Side-chain edits in a minibinder for a SET domain-containing protein

The target was a SET domain-containing protein from the Parcubacteria group.

Target sequence, possibly a single domain of the protein: MKIYVGKSKTHGKGLLAYRDINKGETLFTIRGKKINFLIDNEKRAKIAGYNWIGWGKNTWVDPIKYGLYFNHSCGPNAAIEGRVKVVAINNIKKSTEITFDYSLNEADIFWHIKCDCGSKNCRKTIRSIQFLPPKVFNTYKKYTPKYFKQVFQKFHISKFKDFERLKVAWVGFIKRGFSV

Starting binder sequence: MSELVRRYLRRLRREAREARRRGNPQLSSRIARRYAADVAEAVGSEREFREFARAAYEIVEEFSGQ

Folding the sequences together gives this model.
């Protein structure tokens, strides 16, 4: 046993290290129902999506078990490698909460939530990958799924003025089946 | 701001408010994303789309909490 569900310092429940974990260890695999939001149309938009984990173009996973308790940090100790594999990106001491950066798996430019994770460089409001500081993206890009890397590289938004580029990208993405 | 954009923003705000009332505050960003696609097709200028997108972002911020 590598991890367990326990008390989170910032939320009710979180994932905790059961033992000391070495960098590079696989912690668990994200499981759950696959959601294709744009194909599923607005009738399905009433499905709760606040716990969804981004999987790819227009797709998420609605997680079960460990994935339900996989909380955010702006200074994470784990990452989602590929689509579903959760790996330790640092050595992790027993009883430390396992976290990842939600922004690495979200492409919806309107999505944002307040953050008080307590990390040194907490962004205070976390947003989709297009808004990540380049330094943060470069730190974690080797773990970031191919689709989300492409979204950052093509549509990175350093300032709100860059919303002007979104019309062209948005129309092209929607008409061609890409998600932003 | 054109009347067309104002109509889309009113619809977005109404749906975002309803989503929060029903316990789905994070759904507002998905609603805004859907309306942004409609506005992108309906308006003829980048300025009009930018006005929608900025206001939509603020609406999502207003209703994304519980």
């Amino acid at each position: 046993m590598k991890i367990y569900v326990g008390k989170s310092k910032t939320h009710g429940k979180g994932l905790l290290a059961y033992r000391d974990i070495n960098k590079g260890e696989t912690l668990f695999t994200i499981r759950g129902k696959k959601i294709n939001f744009l194909i599923d149309n607005e009738k399905r938009a009433k499905i709760a999506g606040y716990n969804w984990i981004g999987w790819g173009k227009n797709t998420w996973v609605d997680p079960i078990k460990y994935g339900l308790y996989f909380n955010h940090s702006c200074g994470p100790n784990a990452a989602i490698e590929g689509r579903v594999k959760v790996v330790a990106i640092n050595n992790i001491k027993k009883s430390t909460e396992i976290t990842f950066d939600y922004s690495l798996n979200e492409a919806d430019i309107f999505w944002h939530i307040k953050c008080d994770c307590g990390s040194k460089n907490c962004r205070k409001t976390i947003r989709s990958i297009q808004f990540l500081p380049p330094k943060v993206f470069n730190t974690y890009k080797k773990y970031t799924p191919k689709y989300f890397k492409q979204v950052f590289q093509k549509f990175h938004i350093s300032k709100f003025k860059d919303f002007e580029r979104l019309k062209v990208a948005w129309v092209g993405f929607i008409k061609r089946g890409f998600s932003v | 701001m054109s009347e067309l954009v104002r109509r889309y923003l009113r619809r977005l705000r109404r749906e975002a408010r309803e989503a929060r009332r029903r316990g789905n505050p994070q759904l507002s960003s998905r609603i805004a994303r859907r309306y942004a696609a409609d506005v992108a097709e309906a308006v003829g200028s980048e300025r009009e789309f930018r006005e929608f997108a900025r206001a939509a972002y603020e609406i999502v911020e207003e209703f994304s909490g519980q």

All structures and binding effects here were predicted by a model, and experiments might show otherwise.

The first mutant carried Glu61Gln, in helix 3 of the binder, where the glutamate lay against the target's His112. Predicted binding was essentially unchanged, so the starting design remained the parent, the design on which further edits were made. Glutamine kept the histidine contact, suggesting that it did not require a negative charge.

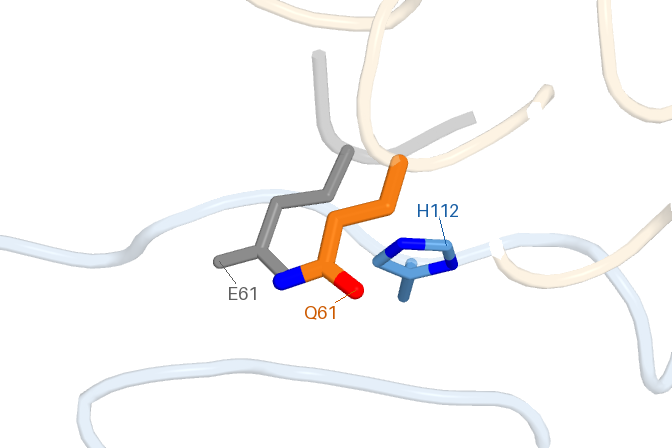
Glu61Gln beside target His112, with the old side chain in gray, the new one in orange and the target in blue. These views use one predicted model apiece and draw its polar contacts as dashes; the discussion ignores those that don't recur across predictions.

Tyr57Glu replaced a helix 3 tyrosine that rested against the target's Phe110, His112 and Phe163 and hydrogen-bonded to its Arg127. Computed binding went down sharply, and the parent was kept. The mutant could not be placed reliably on the target. Although glutamate could in principle pair with arginine, it probably could not replace a broad ring among aromatic neighbors.

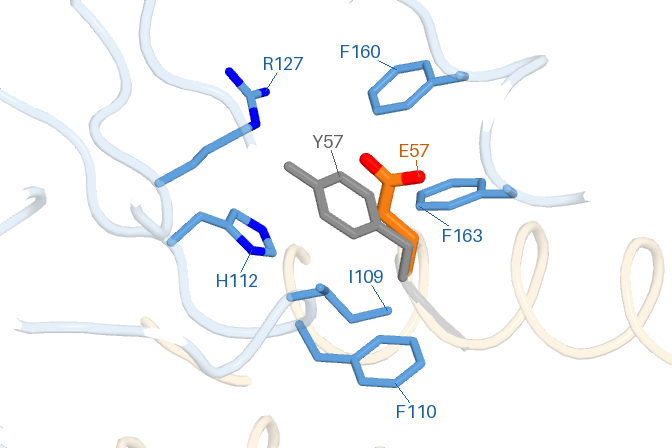
Tyr57Glu overlaid on the parent's pose, with target Phe110, His112, Arg127 and Phe163.

In helix 2, Ala32Leu enlarged an alanine that sat against the target's Phe110. The edit was predicted to diminish binding greatly and was dropped. No dependable binding mode emerged. Leucine generally suits an aromatic partner, but here the helix probably approached the ring too closely to admit much more than a methyl group.

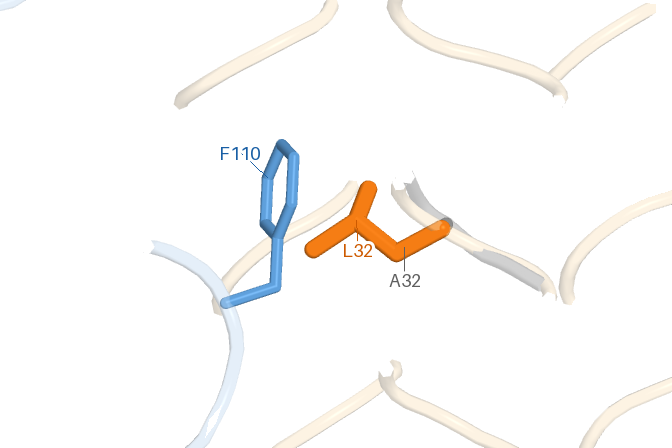
Ala32Leu overlaid on the parent's pose, with target Phe110.

The next mutant combined Glu46Tyr and Phe49Arg in helix 3. Both original residues grazed the target's Lys167, and Glu46 also brushed its Val168. Predicted binding was reduced, and neither edit was kept. The mutant's position was uncertain. Both edits made the binder more positive near a target lysine, which may have been unfavorable, but their effects could not be separated.

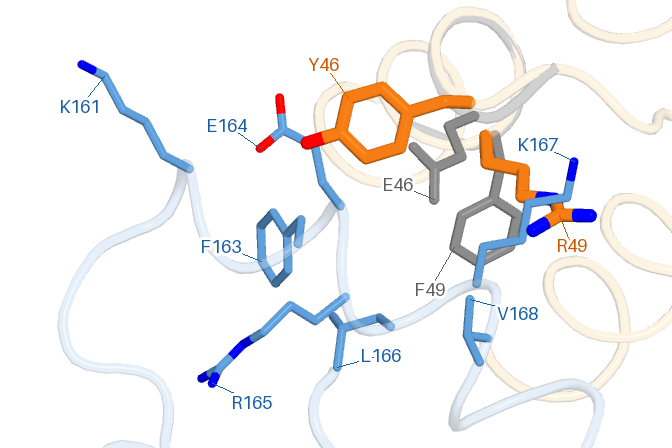
Glu46Tyr and Phe49Arg overlaid on the parent's pose, near target Glu164, Lys167 and Val168.

Leu27Trp, Ala37Tyr and Phe49Ile altered three residues with only glancing target contacts: Leu27 with Ala45 and Ile47, Ala37 with Trp170, and Phe49 with Lys167. Computed binding fell steeply, leaving the parent in place. The model gave no trustworthy arrangement for the complex. Two large rings added to helix 2 might have crowded the interface, though no single edit could be blamed.

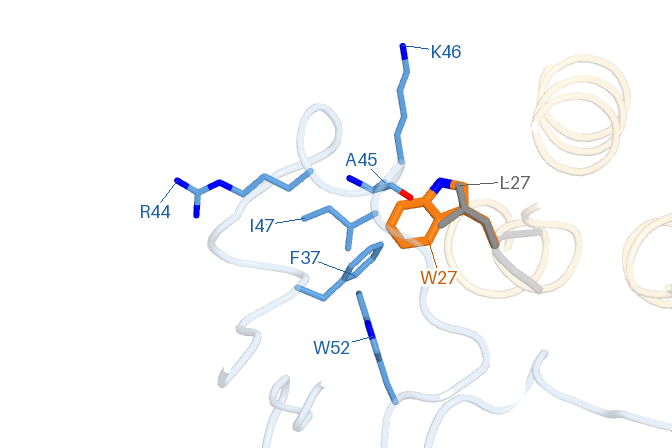
Leu27Trp overlaid on the parent's pose, among target Phe37, Ala45, Ile47 and Trp52.

Glu46Arg reversed the charge of the glutamate that skimmed the target's Lys167 and Val168. Predicted binding was greatly reduced, and the edit was discarded. New contacts could not be assigned. Both mutants that removed this acid had lost ground, consistent with a useful negative charge near the lysine, but such light contacts did not explain so large a loss.

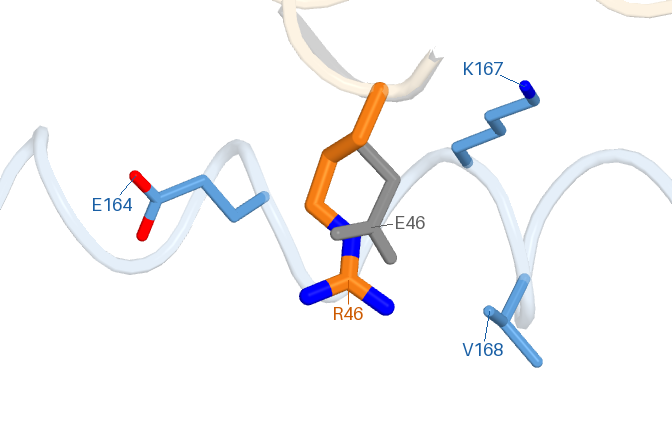
Glu46Arg overlaid on the parent's pose, near target Glu164, Lys167 and Val168.

Tyr57Asn put a small, neutral amide in place of the ring that met the target's Phe110, His112, Phe163 and Arg127. This was predicted to diminish binding severely, so the tyrosine stayed. The complex was again poorly defined. Since neutral and acidic replacements both fared badly, loss of the ring and its far-reaching hydroxyl was a likelier cause than charge.

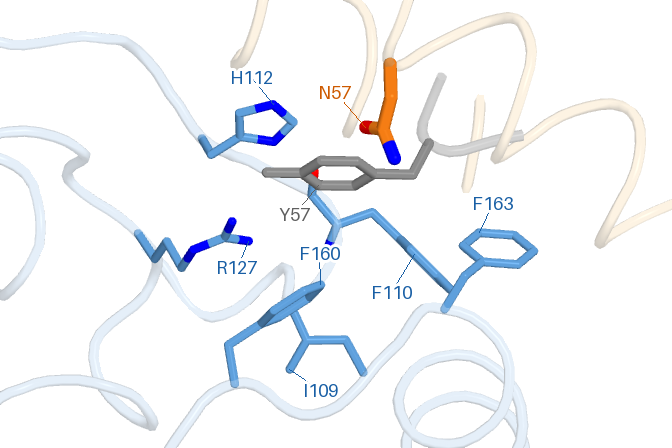
Tyr57Asn with target Phe110, His112, Arg127 and Phe163.

Ala32Glu introduced an acid where the binder's methyl group met the target's Phe110. Computed binding went far down, and alanine was retained. The model found no convincing placement. Burying a charge near the target's Asp108 could have been costly, but the shared result with leucine pointed more simply to a lack of room.

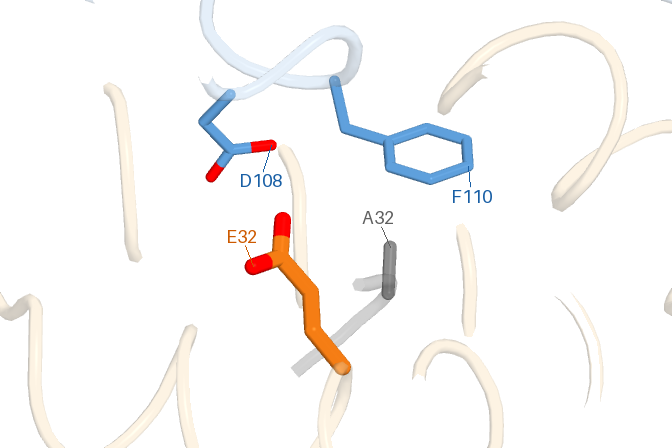
Ala32Glu overlaid on the parent's pose, with target Asp108 and Phe110.

Asn24Leu, Arg30Val and Glu41Arg came together. The binder's loop residue Asn24 had no consistent partner. In helix 2, Arg30 lay against the target's Trp60 and formed salt bridges with its Glu106 and Asp108, while Glu41 paired with target Lys175. Predicted binding was much reduced, and all three edits were dropped. No reliable contacts could be read. Valine could not replace arginine's salt bridges, and an arginine at position 41 would face a like charge, so either edit might have contributed.

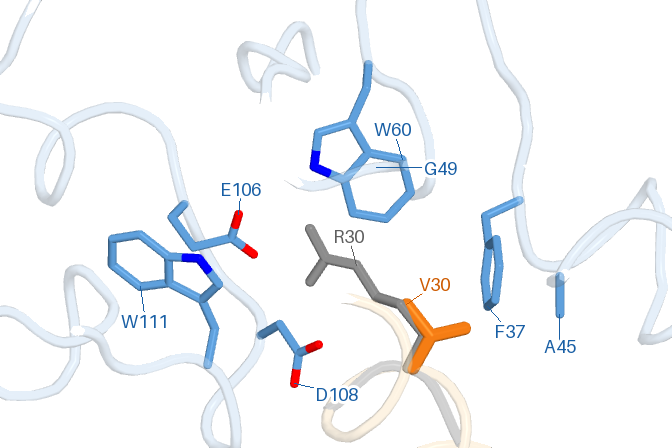
Arg30Val overlaid on the parent's pose, with target Trp60, Glu106 and Asp108.

Glu41Val changed only the binder's partner for target Lys175. Computed binding went down, and the parent stood. Although the mutant's placement was doubtful, the result suggested that the salt bridge was useful. Valine's modest tendency to form helices may also have mattered.

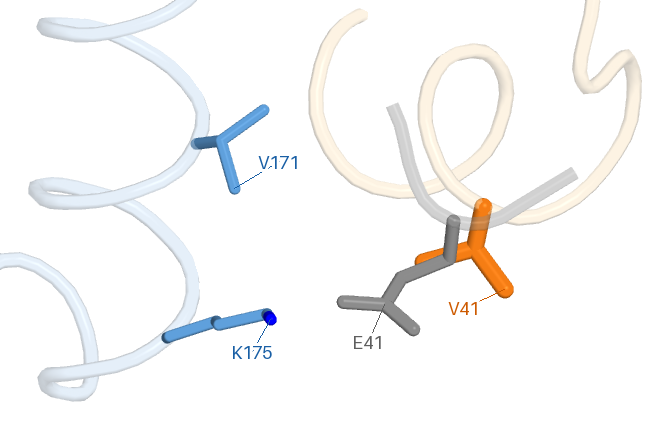
Glu41Val with target Val171 and Lys175.

Another mutant combined Ala37Gln, Arg50Leu and Glu61Asp. In the parent, Ala37 brushed target Trp170, Arg50 in helix 3 formed a salt bridge with target Glu164, and Glu61 leaned on target His112. Predicted binding was improved, and this mutant became the parent.

The binder shifted on the target. Leu50 lay against target Lys167, Asp61 added a hydrogen bond to the His112 contact, and Gln37 had no regular partner. Elsewhere, the binder's Asn24 gained a hydrogen bond to the backbone of target Ile47, and its Arg34 came near target Arg44. Leucine can suit the hydrocarbon stem of a lysine, and the shorter acid may have met the histidine at a better angle, but the gain could be credited only to the set.

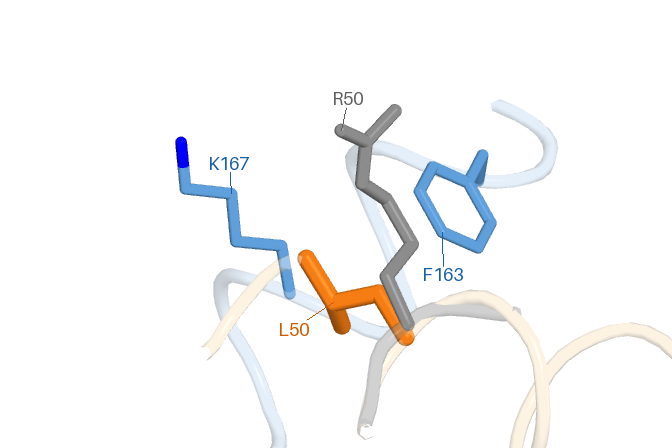
Arg50Leu with target Phe163 and Lys167, the old binder overlaid on the new pose.

Arg34Ala shortened the helix 2 arginine that now touched the target's Phe37 and Arg44. The edit was predicted to boost binding and was carried forward. Alanine only grazed Phe37, while the binder's Leu27 gained contact with that ring and its Ala36 with target Phe173. Removing repulsion between the two arginines probably let the helix settle more comfortably.

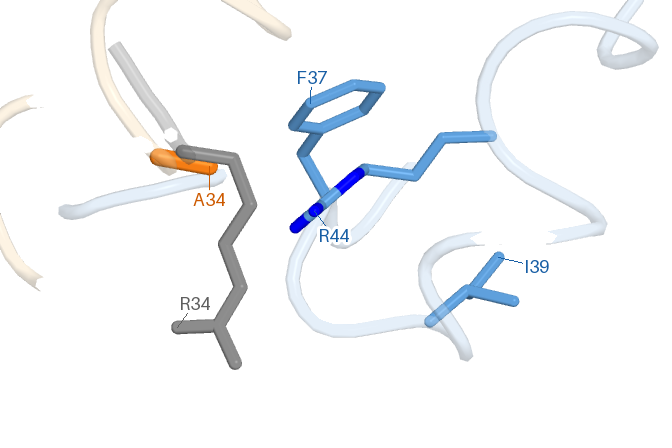
Arg34Ala with target Phe37, Ile39 and Arg44.

Ala36Lys placed a long, charged side chain in helix 2, where alanine touched the target's Phe110 and Phe173. Computed binding went down markedly, and the edit was rejected. Lysine kept the Phe110 contact and formed a salt bridge with target Asp108, but the binder moved. Its Arg33 gained a salt bridge with target Glu106, and its Gln37 met target Phe37. Meanwhile, its Leu27 lost the target's Phe37 and Trp52, and its Asn24 lost a hydrogen bond that in the parent went to the backbone of target Gly49. The new charge pairs apparently did not repay the disturbed fit.

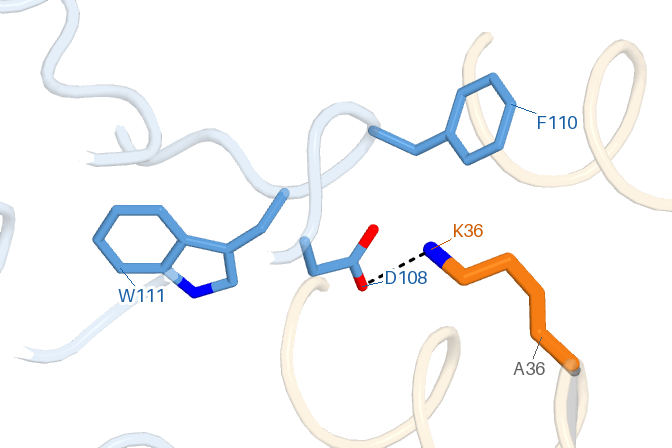
Ala36Lys with target Asp108, Phe110 and Trp111, the old binder overlaid on the new pose.

Gln26Arg and Arg33Leu both lay in helix 2. Gln26 lightly touched the target's Tyr50, Trp111 and Ile113, whereas Arg33 hydrogen-bonded to target Asn58 and contacted its Asp108, Phe173 and Val180. Computed binding went up, and both edits entered the parent. Arg26 hydrogen-bonded to target Asn51 and rested on Ile113, and Leu33 lay against target Asp108 and Phe110, although the binder's Ala36 lost target Phe173. Longer reach at position 26, nonpolar cover for Phe110, or both could have accounted for the gain.

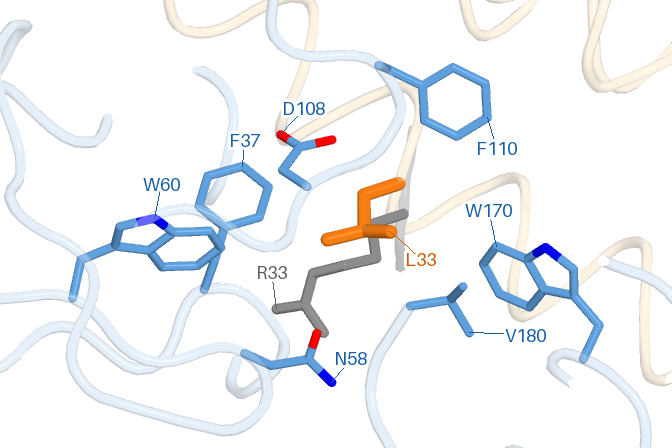
Arg33Leu with target Asn58, Asp108, Phe110 and Val180.

Ala53Val enlarged a helix 3 alanine that touched the target's Phe110. Predicted binding stayed about the same, and the parent was retained. Valine still met the ring, but the binder's Val60 lost its contacts with target Phe110 and His112. Any benefit of the added bulk may have been offset by looser packing farther along the helix.

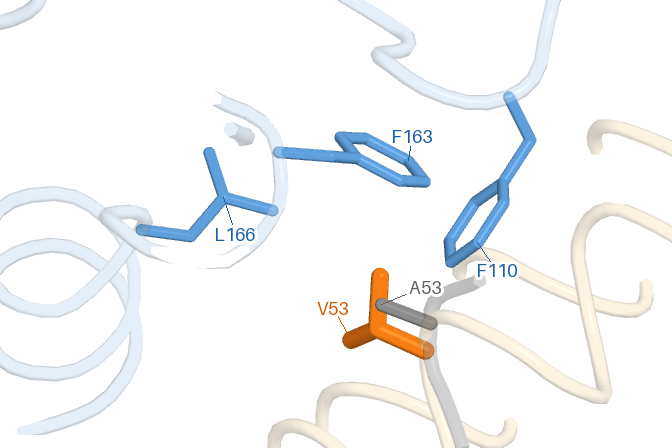
Ala53Val with target Phe110, Phe163 and Leu166.

The best design overall carried Gln26Arg, Arg33Leu, Arg34Ala, Ala37Gln, Arg50Leu and Glu61Asp. Its predicted binding was greatly improved over the start, and its interface was modelled with confidence.

Final binder sequence: MSELVRRYLRRLRREAREARRRGNPRLSSRIALAYAQDVAEAVGSEREFLEFARAAYEIVDEFSGQ

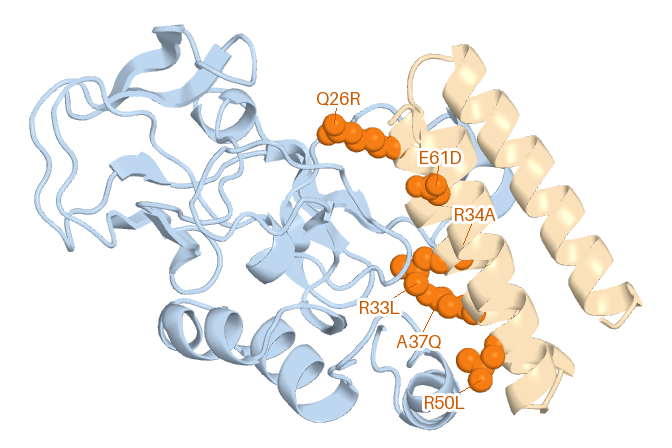
The final complex, with the target in pale blue, the binder in pale orange and side chains that differ from the start as orange spheres.

The predictions favored a binder that enclosed the target's Phe110 with two helices, using Ser29, Ala32, Leu33, Ala36, Ala53, Ala56, Tyr57 and Val60. Alanine was preferred at binder positions 32 and 36, whereas position 53 tolerated valine. Position 57 favored tyrosine, which offered both an aromatic surface and a hydrogen bond to target Arg127.

Around this center, the favored binder kept Arg30 paired with the target's Glu106 and Asp108, Ser29 hydrogen-bonded to that same aspartate, and Leu27 against target Phe37 and Trp52. Binder Asn24, Arg26, Gln37 and Asp61 hydrogen-bonded to the target's Gly49 backbone, Asn51, Asn58 and His112, respectively, though their separate worth was not established. Near target Arg44, the best design offered a small, neutral Ala34 and a salt bridge from Glu15.

The predictions argued against longer side chains at binder positions 32 and 36, smaller polar replacements for Tyr57, removal of the acids at positions 41 and 46, and an arginine facing target Arg44. They favored preserving the close fit around the target's aromatic rings over adding salt bridges that displaced the binder.